A loop glutamate marked the binding site on fungal ubiquitin-related modifier 1, forming an acidic edge with a nearby aspartate beside a patch of hydrophobic strand residues.

Target sequence: MTDLTIHVEFSGGMELLFNNVSKHTLQIPAKQSSGEPSRLQELIFYIRDKMMTEKQDLFVEKDTVRPGILVLINNVDWELCDELDYELEDKDEIVFISTLHGG

Starting minibinder, 92 residues: DPPLTREELRQVRIQQVRDVRPLWRARMAKLEAAGEATEENAEQAIDDVIAEHTDMVENDPSLTDNQKRAAIVFGREDAGMRFAHFKRKLAQ

The predicted pose of the binder on its target:
Amino acid sequence: MTDLTIHVEFSGGMELLFNNVSKHTLQIPAKQSSGEPSRLQELIFYIRDKMMTEKQDLFVEKDTVRPGILVLINNVDWELCDELDYELEDKDEIVFISTLHGG
Amino acid sequence: DPPLTREELRQVRIQQVRDVRPLWRARMAKLEAAGEATEENAEQAIDDVIAEHTDMVENDPSLTDNQKRAAIVFGREDAGMRFAHFKRKLAQ
């Protein structure tokens, strides 16, 4: 089993959901049990399921990031990189930024 | 004006994307609603986004000169990637 090293950063107040620890280094399987490569979707579920004990709805809604969260993949807006379908690569840097704080 | 650390560059990048993305989305939404989202109009929209973002950065008193320079470079790079992405979507 080959793992990818993925660097994740939370910003814009989102780090509060992670005990004010902004930066995390994660080990994610390169392939799912199905044989398909691990994608950003799998990373988001890993974070929800393995790193959060409460308030998961402030990160994930309907199997994607909550509306208003900005996602950068290696400094590129994820909208330009296939969003949830982006295939993870070793040493990827993924940033999740809250762009909407309640007013 | 001291050189920016890697962390400072990251924060400049985050803010640049937060500034540029809504400007681009608003202009493209307007063009799409009018049936005018052509390559030529999208190229003009990206040029206008670059100009507007540059103005925002230059007039921001909270930024140092090095932060302004980085933000302007990042904004041009980002706008270029958004236009390239739009062109790929048109080809589909």

All structures and effects on binding were computational predictions, and none was measured. The binder met the target through helices 1 and 3. Each mutant was made from, and compared with, the best design so far, called the working design.

The main point about glutamine 11 to arginine was that it left the predicted interaction essentially unchanged. In helix 1, Gln11 only grazed target Glu9 and Ser11, and arginine found no lasting partner despite the nearby acid. Glutamine was retained.

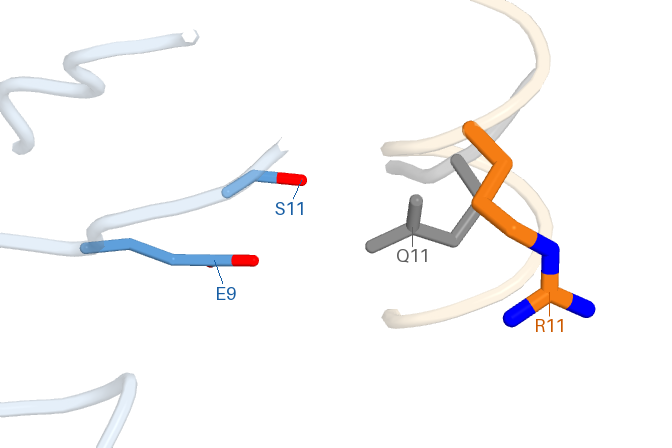
Glutamine 11 to arginine near target Glu9 and Ser11, with the old side chain gray, the new one orange and target residues blue. Here and below, any dashes link polar atoms that lie close in one sampled model; the description keeps to bonds found in a majority of the models.

Checked in silico, arginine 25 to histidine looked like an upgrade. This helix 1 position exchanged a salt bridge with target Glu79 for a hydrogen bond, suggesting that a compact polar group suited the spot better than a long, charged one. His25 entered the working design.

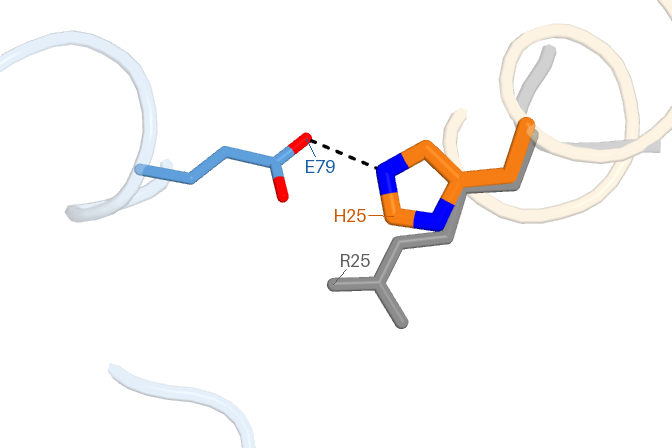
Arginine 25 to histidine beside target Glu79.

In the calculations, glutamate 7 to phenylalanine with arginine 21 to leucine appeared to compromise binding severely. From helix 1, Glu7 had formed a salt bridge with target Lys23, though close to the like-charged target Glu9, and Arg21 had paired with target Asp77 and Glu79. Hydrophobic replacements could supply neither pairing. The mutant could not be placed reliably and was dropped.

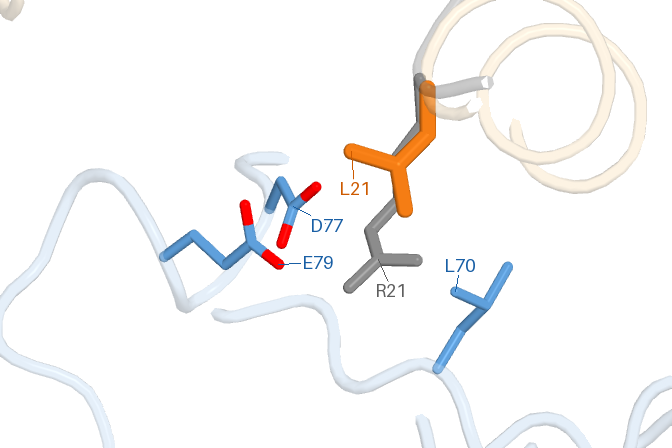
Arginine 21 to leucine with target Leu70, Asp77 and Glu79.

For arginine 10 to histidine with arginine 18 to glutamate, predicted affinity was higher. In helix 1, His10 hydrogen-bonded to and lay against target Glu9, replacing salt bridges to target Glu9 and Glu93. Position 18 lost a hydrogen bond to the backbone of target Ser98 and only brushed target Leu70, Ile97 and Thr99. These contacts did not readily explain the gain. Both changes were carried forward.

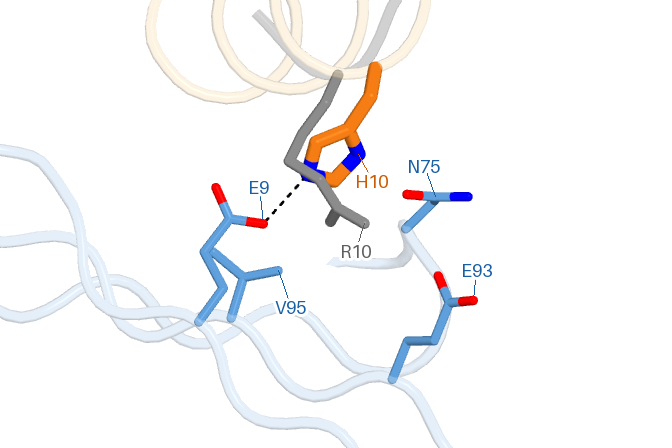
Arginine 10 to histidine among target Glu9, Asn75, Glu93 and Val95.

The effect of valine 17 to threonine with arginine 21 to lysine was a much weaker modelled interaction. Val17 in helix 1 had rested on target Leu72, whereas threonine met target Leu70. Lys21 kept the salt bridge to target Asp77 but lost that to Glu79. Either added polarity on a hydrophobic patch or lysine's shorter reach could have been responsible, and neither change was kept.

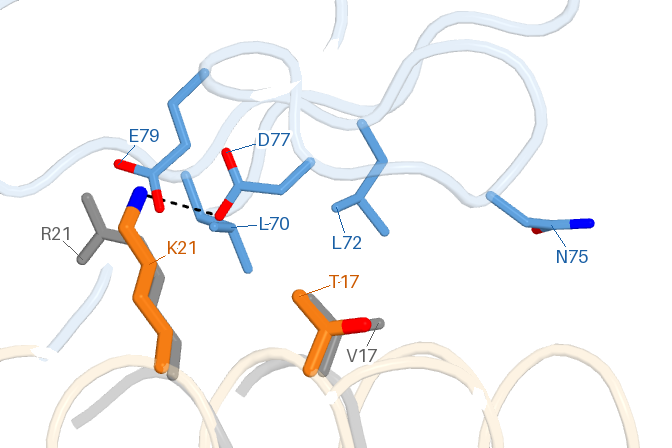
Valine 17 to threonine and arginine 21 to lysine with target Leu70, Leu72, Asp77 and Glu79.

On computational testing, glutamine 11 to alanine with aspartate 47 to alanine made little difference. Gln11 had by now acquired a hydrogen bond to target Glu9, which was apparently dispensable. Position 47 in helix 2 had no persistent target contact with either side chain. The working design stood.

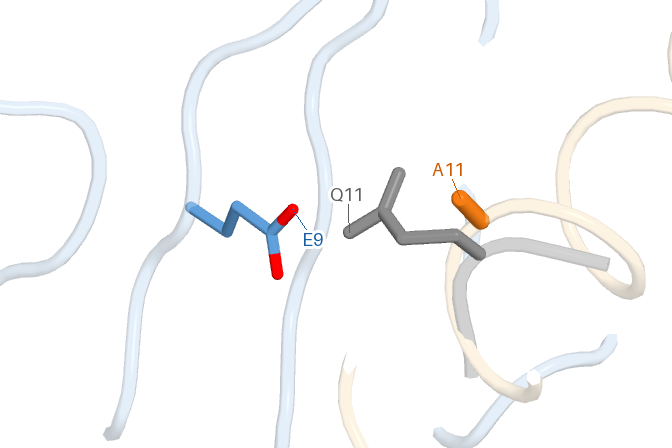
Glutamine 11 to alanine beside target Glu9.

According to the prediction, arginine 82 to glutamate greatly impaired binding. From helix 3, Arg82 had lain against target Asp77 and Leu80 and formed salt bridges with target Asp77 and Glu79. An acid here was probably repelled by that loop. No dependable binding arrangement emerged, and arginine stayed.

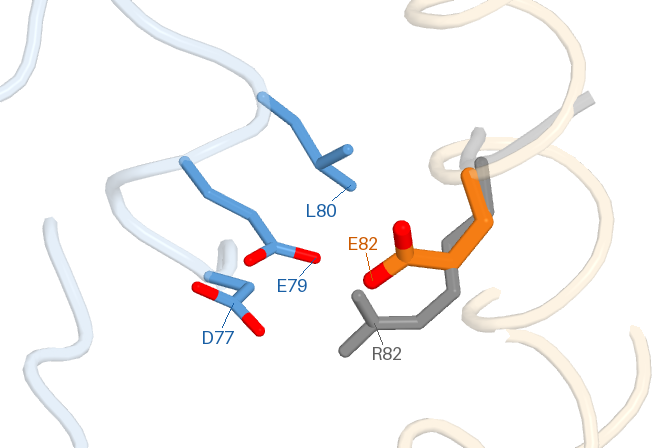
Arginine 82 to glutamate, overlaid on the earlier design's pose, with target Asp77, Glu79 and Leu80.

With histidine 85 to phenylalanine, computed affinity was similar to that of the working design. The new ring in helix 3 still rested on target Leu80 but could not hydrogen-bond to the backbone of target Glu79. Aromatic packing may have made up for the missing bond. His85 was retained.

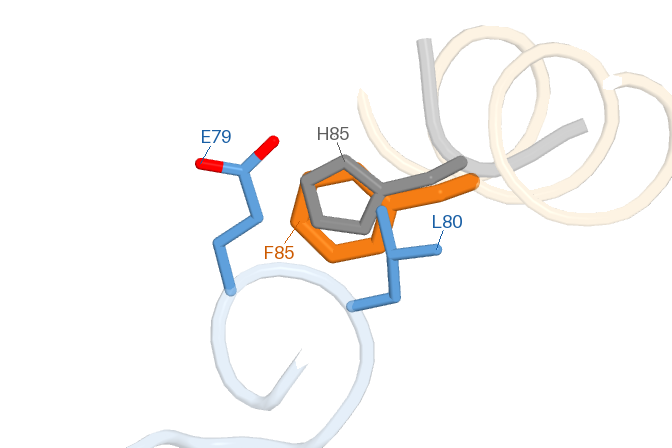
Histidine 85 to phenylalanine near target Glu79 and Leu80.

The finding for threonine 5 to serine with glutamate 18 to isoleucine was a stronger predicted interaction. Where Glu18 had skimmed the surface, Ile18 settled against target Ile97, while loop position 5 made no sustained contact before or after. Replacing a charge beside hydrophobic residues was the likelier explanation, although neither change was tested alone. Both joined the working design.

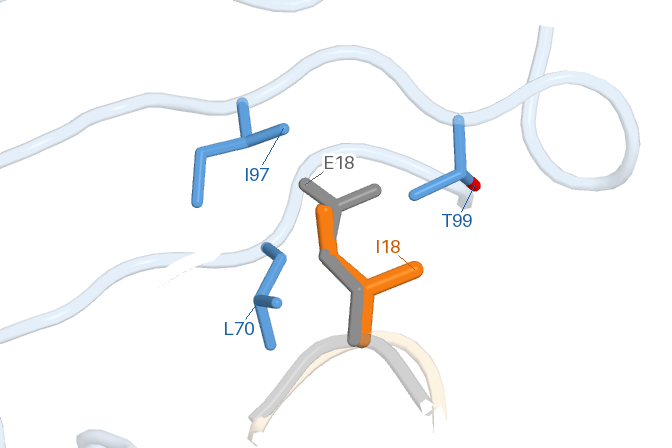
Glutamate 18 to isoleucine with target Leu70, Ile97 and Thr99.

Assessed in silico, aspartate 19 to methionine with proline 22 to alanine looked neutral. Neither helix 1 position engaged the target in either form, though binder Val17 lost its contact with target Leu72. Alanine usually suits a helix better than proline, but the pair showed no benefit and was set aside.

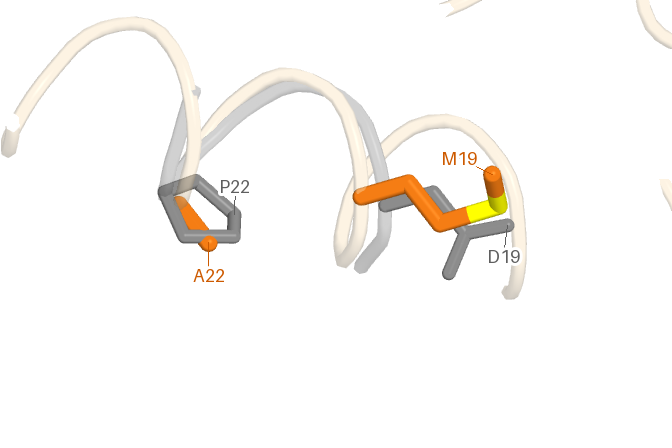
Aspartate 19 to methionine and proline 22 to alanine, with no target residue close enough to draw.

In the model, arginine 13 to glutamine appeared to leave binding much as it was. The helix 1 glutamine stayed against target Asn75 and added a hydrogen bond to it, while binder Ile14 gained contact with target Leu72. A positive charge therefore seemed unnecessary here, but Arg13 remained in the working design.

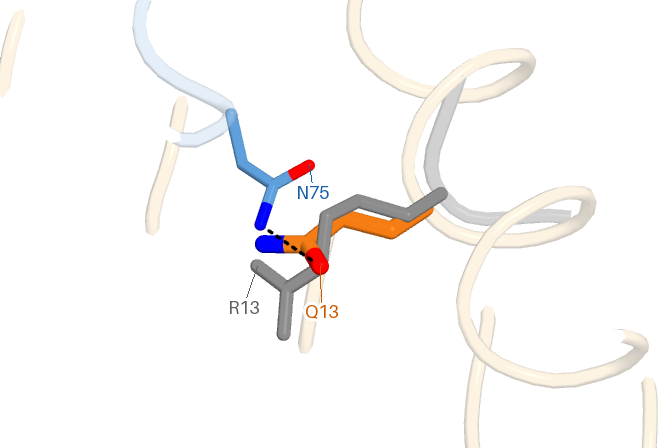
Arginine 13 to glutamine beside target Asn75.

For histidine 10 to lysine with arginine 82 to asparagine, expected affinity was far lower. His10 had hydrogen-bonded to target Glu9, and Arg82 had bridged both acids of the target loop. Short, neutral asparagine was plausibly a poor substitute, but the mutant's placement was too uncertain to assign contacts, and the two effects could not be separated. Both changes were discarded.

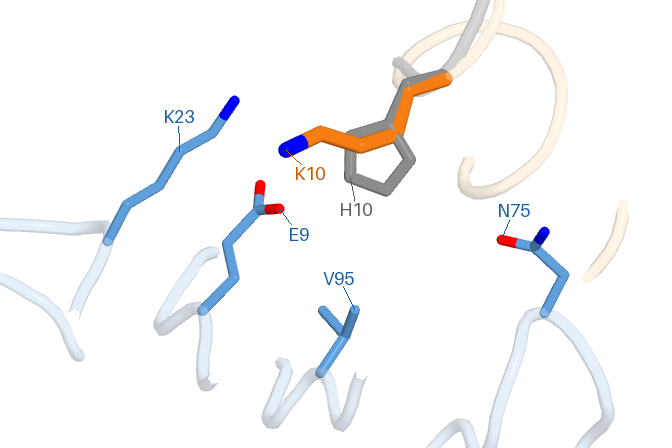
Histidine 10 to lysine, overlaid on the earlier design's pose, with target Glu9, Lys23, Asn75 and Val95.

The consequence of arginine 82 to histidine was a greatly weakened predicted interaction. Histidine still touched target Leu80 but formed neither salt bridge, and binder His85 lost its hydrogen bond to the backbone of target Glu79. The shorter, mostly neutral ring seemed unable to satisfy the acidic loop, and it was not adopted.

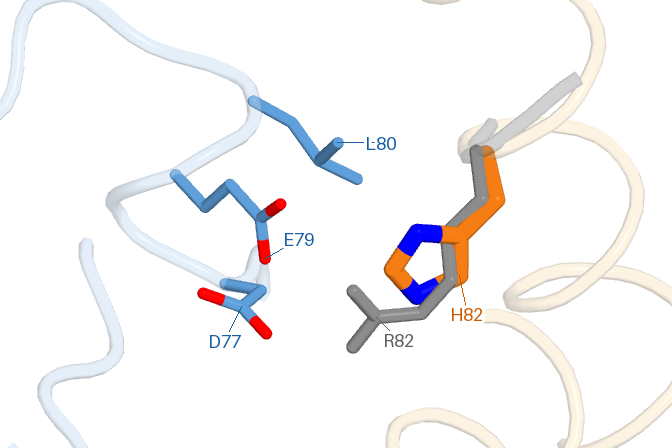
Arginine 82 to histidine with target Asp77, Glu79 and Leu80.

Checked computationally, valine 17 to isoleucine with histidine 85 to leucine looked like a major downgrade. Ile17 reached target Leu70 as well as Leu72, while Leu85 kept contact with target Leu80 without the backbone hydrogen bond. Binder Ile18 gained contact with target Thr99, and binder Gln11 lost its bond to target Glu9. The contacts left the size of the drop unexplained, though crowding at 17 or loss of the ring at 85 was possible. Neither change was kept.

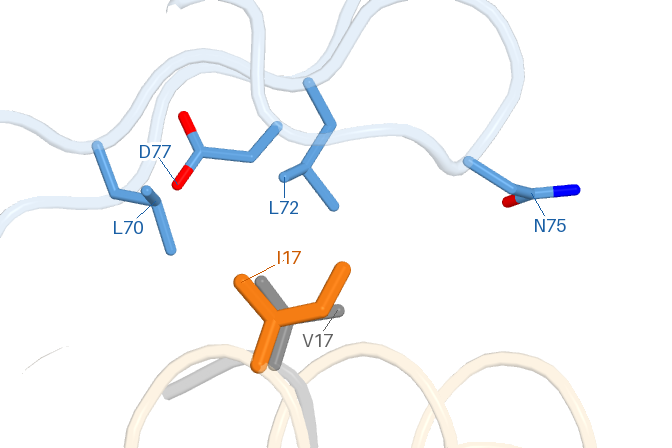
Valine 17 to isoleucine among target Leu70, Leu72, Asn75 and Asp77.

By the calculations, methionine 81 to isoleucine appeared neutral for binding. Both side chains reached target Val76 from helix 3, suggesting that either hydrophobic shape would serve, although binder His85 lost its hydrogen bond to the target backbone. Met81 stayed.

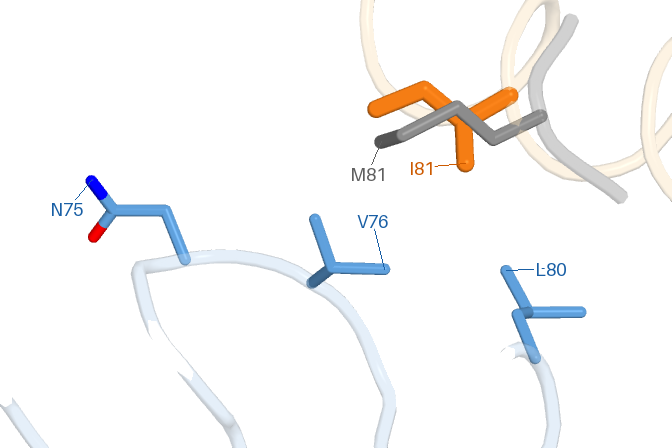
Methionine 81 to isoleucine near target Asn75, Val76 and Leu80.

With arginine 82 to lysine and histidine 85 to lysine, predicted affinity fell far below that of the working design. Yet Lys82 reproduced arginine's packing and salt bridges, Lys85 kept histidine's contacts and also leaned on target Glu79, and binder Val17 gained contact with target Asp77. The contacts did not account for the loss, and the pair was rejected.

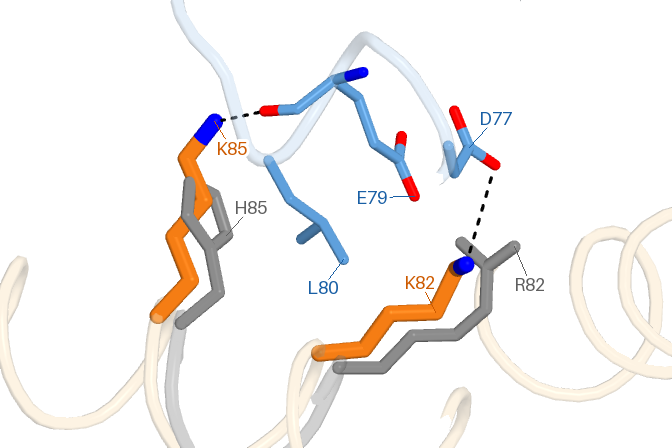
Arginine 82 to lysine and histidine 85 to lysine with target Asp77, Glu79 and Leu80.

The main result for arginine 82 to valine was a far weaker computed interaction. Valine retained only the contact with target Leu80. Binder Arg13, Arg21 and Trp24 added contacts with target Asn75, Glu79 and Leu80, respectively, while binder Gln11 lost its hydrogen bond. The additions apparently could not replace the missing salt bridges, and Arg82 was retained.

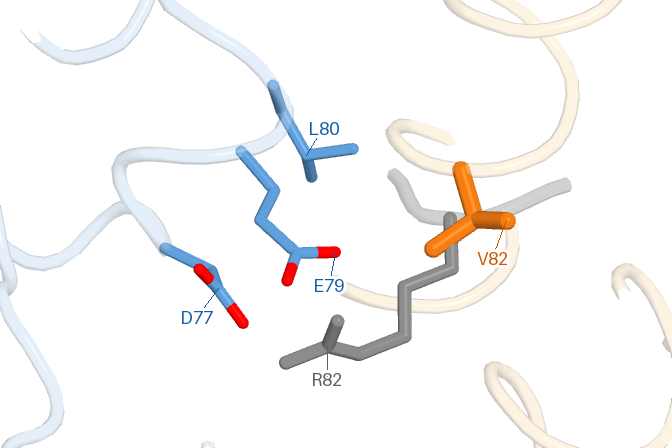
Arginine 82 to valine with target Asp77, Glu79 and Leu80.

Examined in silico, histidine 10 to lysine with valine 17 to threonine looked like a large step down. Lys10 formed a salt bridge with target Glu9 in place of a hydrogen bond, and Thr17 again met target Leu70 instead of Leu72. Binder Gln11 lost its bond to target Glu9, and binder Arg21 lost contact with target Leu70. Each change had appeared in another poorly ranked pair, but never alone, so the cause remained unresolved. Neither was carried forward.

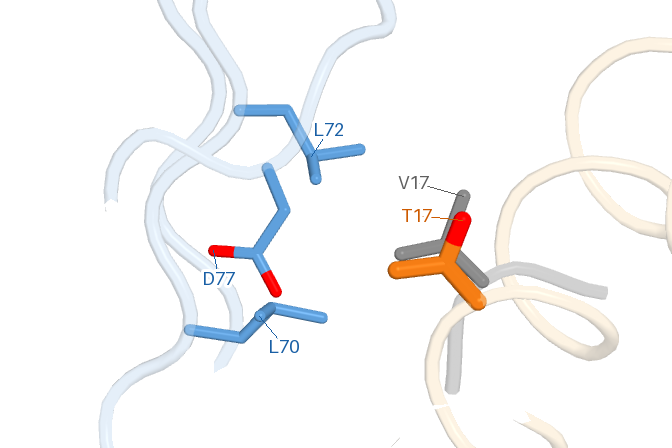
Valine 17 to threonine near target Leu70, Leu72 and Asp77.

The best design overall carried Ser5, His10, Ile18 and His25, and was predicted to bind far better than the start, with a confidently modelled interface.

Final sequence: DPPLSREELHQVRIQQVIDVRPLWHARMAKLEAAGEATEENAEQAIDDVIAEHTDMVENDPSLTDNQKRAAIVFGREDAGMRFAHFKRKLAQ

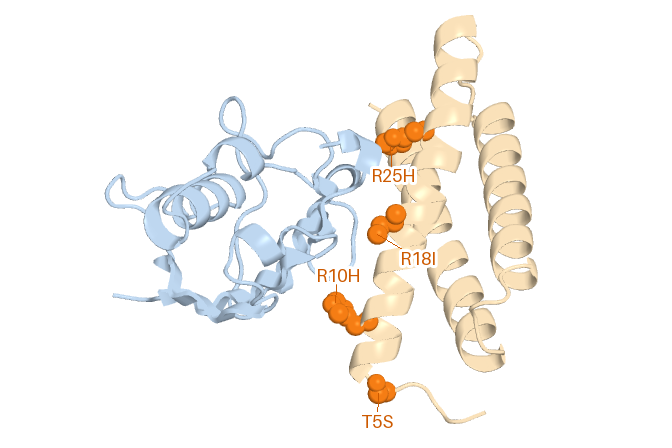
The final complex, with the target pale blue, the binder pale orange and side chains that differ from the start shown as orange spheres.

The predictions favored arginines at binder positions 21 and 82, facing target Asp77 and Glu79. The evidence was firmest at 82, where glutamate, histidine and valine each fared far worse alone. Arg21 was changed only in pairs, and lysine at either position appeared only in pairs that ranked poorly. Around the same target loop, the predictions preferred histidine to arginine at binder position 25, and accepted histidine or phenylalanine at 85 and methionine or isoleucine at 81.

Over the target's strands, the favored binder set hydrophobic Ile14, Val17 and Ile18 against target Leu72, Val95 and Ile97, with His10 hydrogen-bonding to target Glu9. Binder positions 11, 13, 19, 22 and 47 tolerated the changes tried. The predictions argued most strongly against replacing Arg82 and, more tentatively, against threonine or isoleucine at 17, an acid at 18, leucine or lysine at 85, and hydrophobic replacements for the charges at 7 and 21.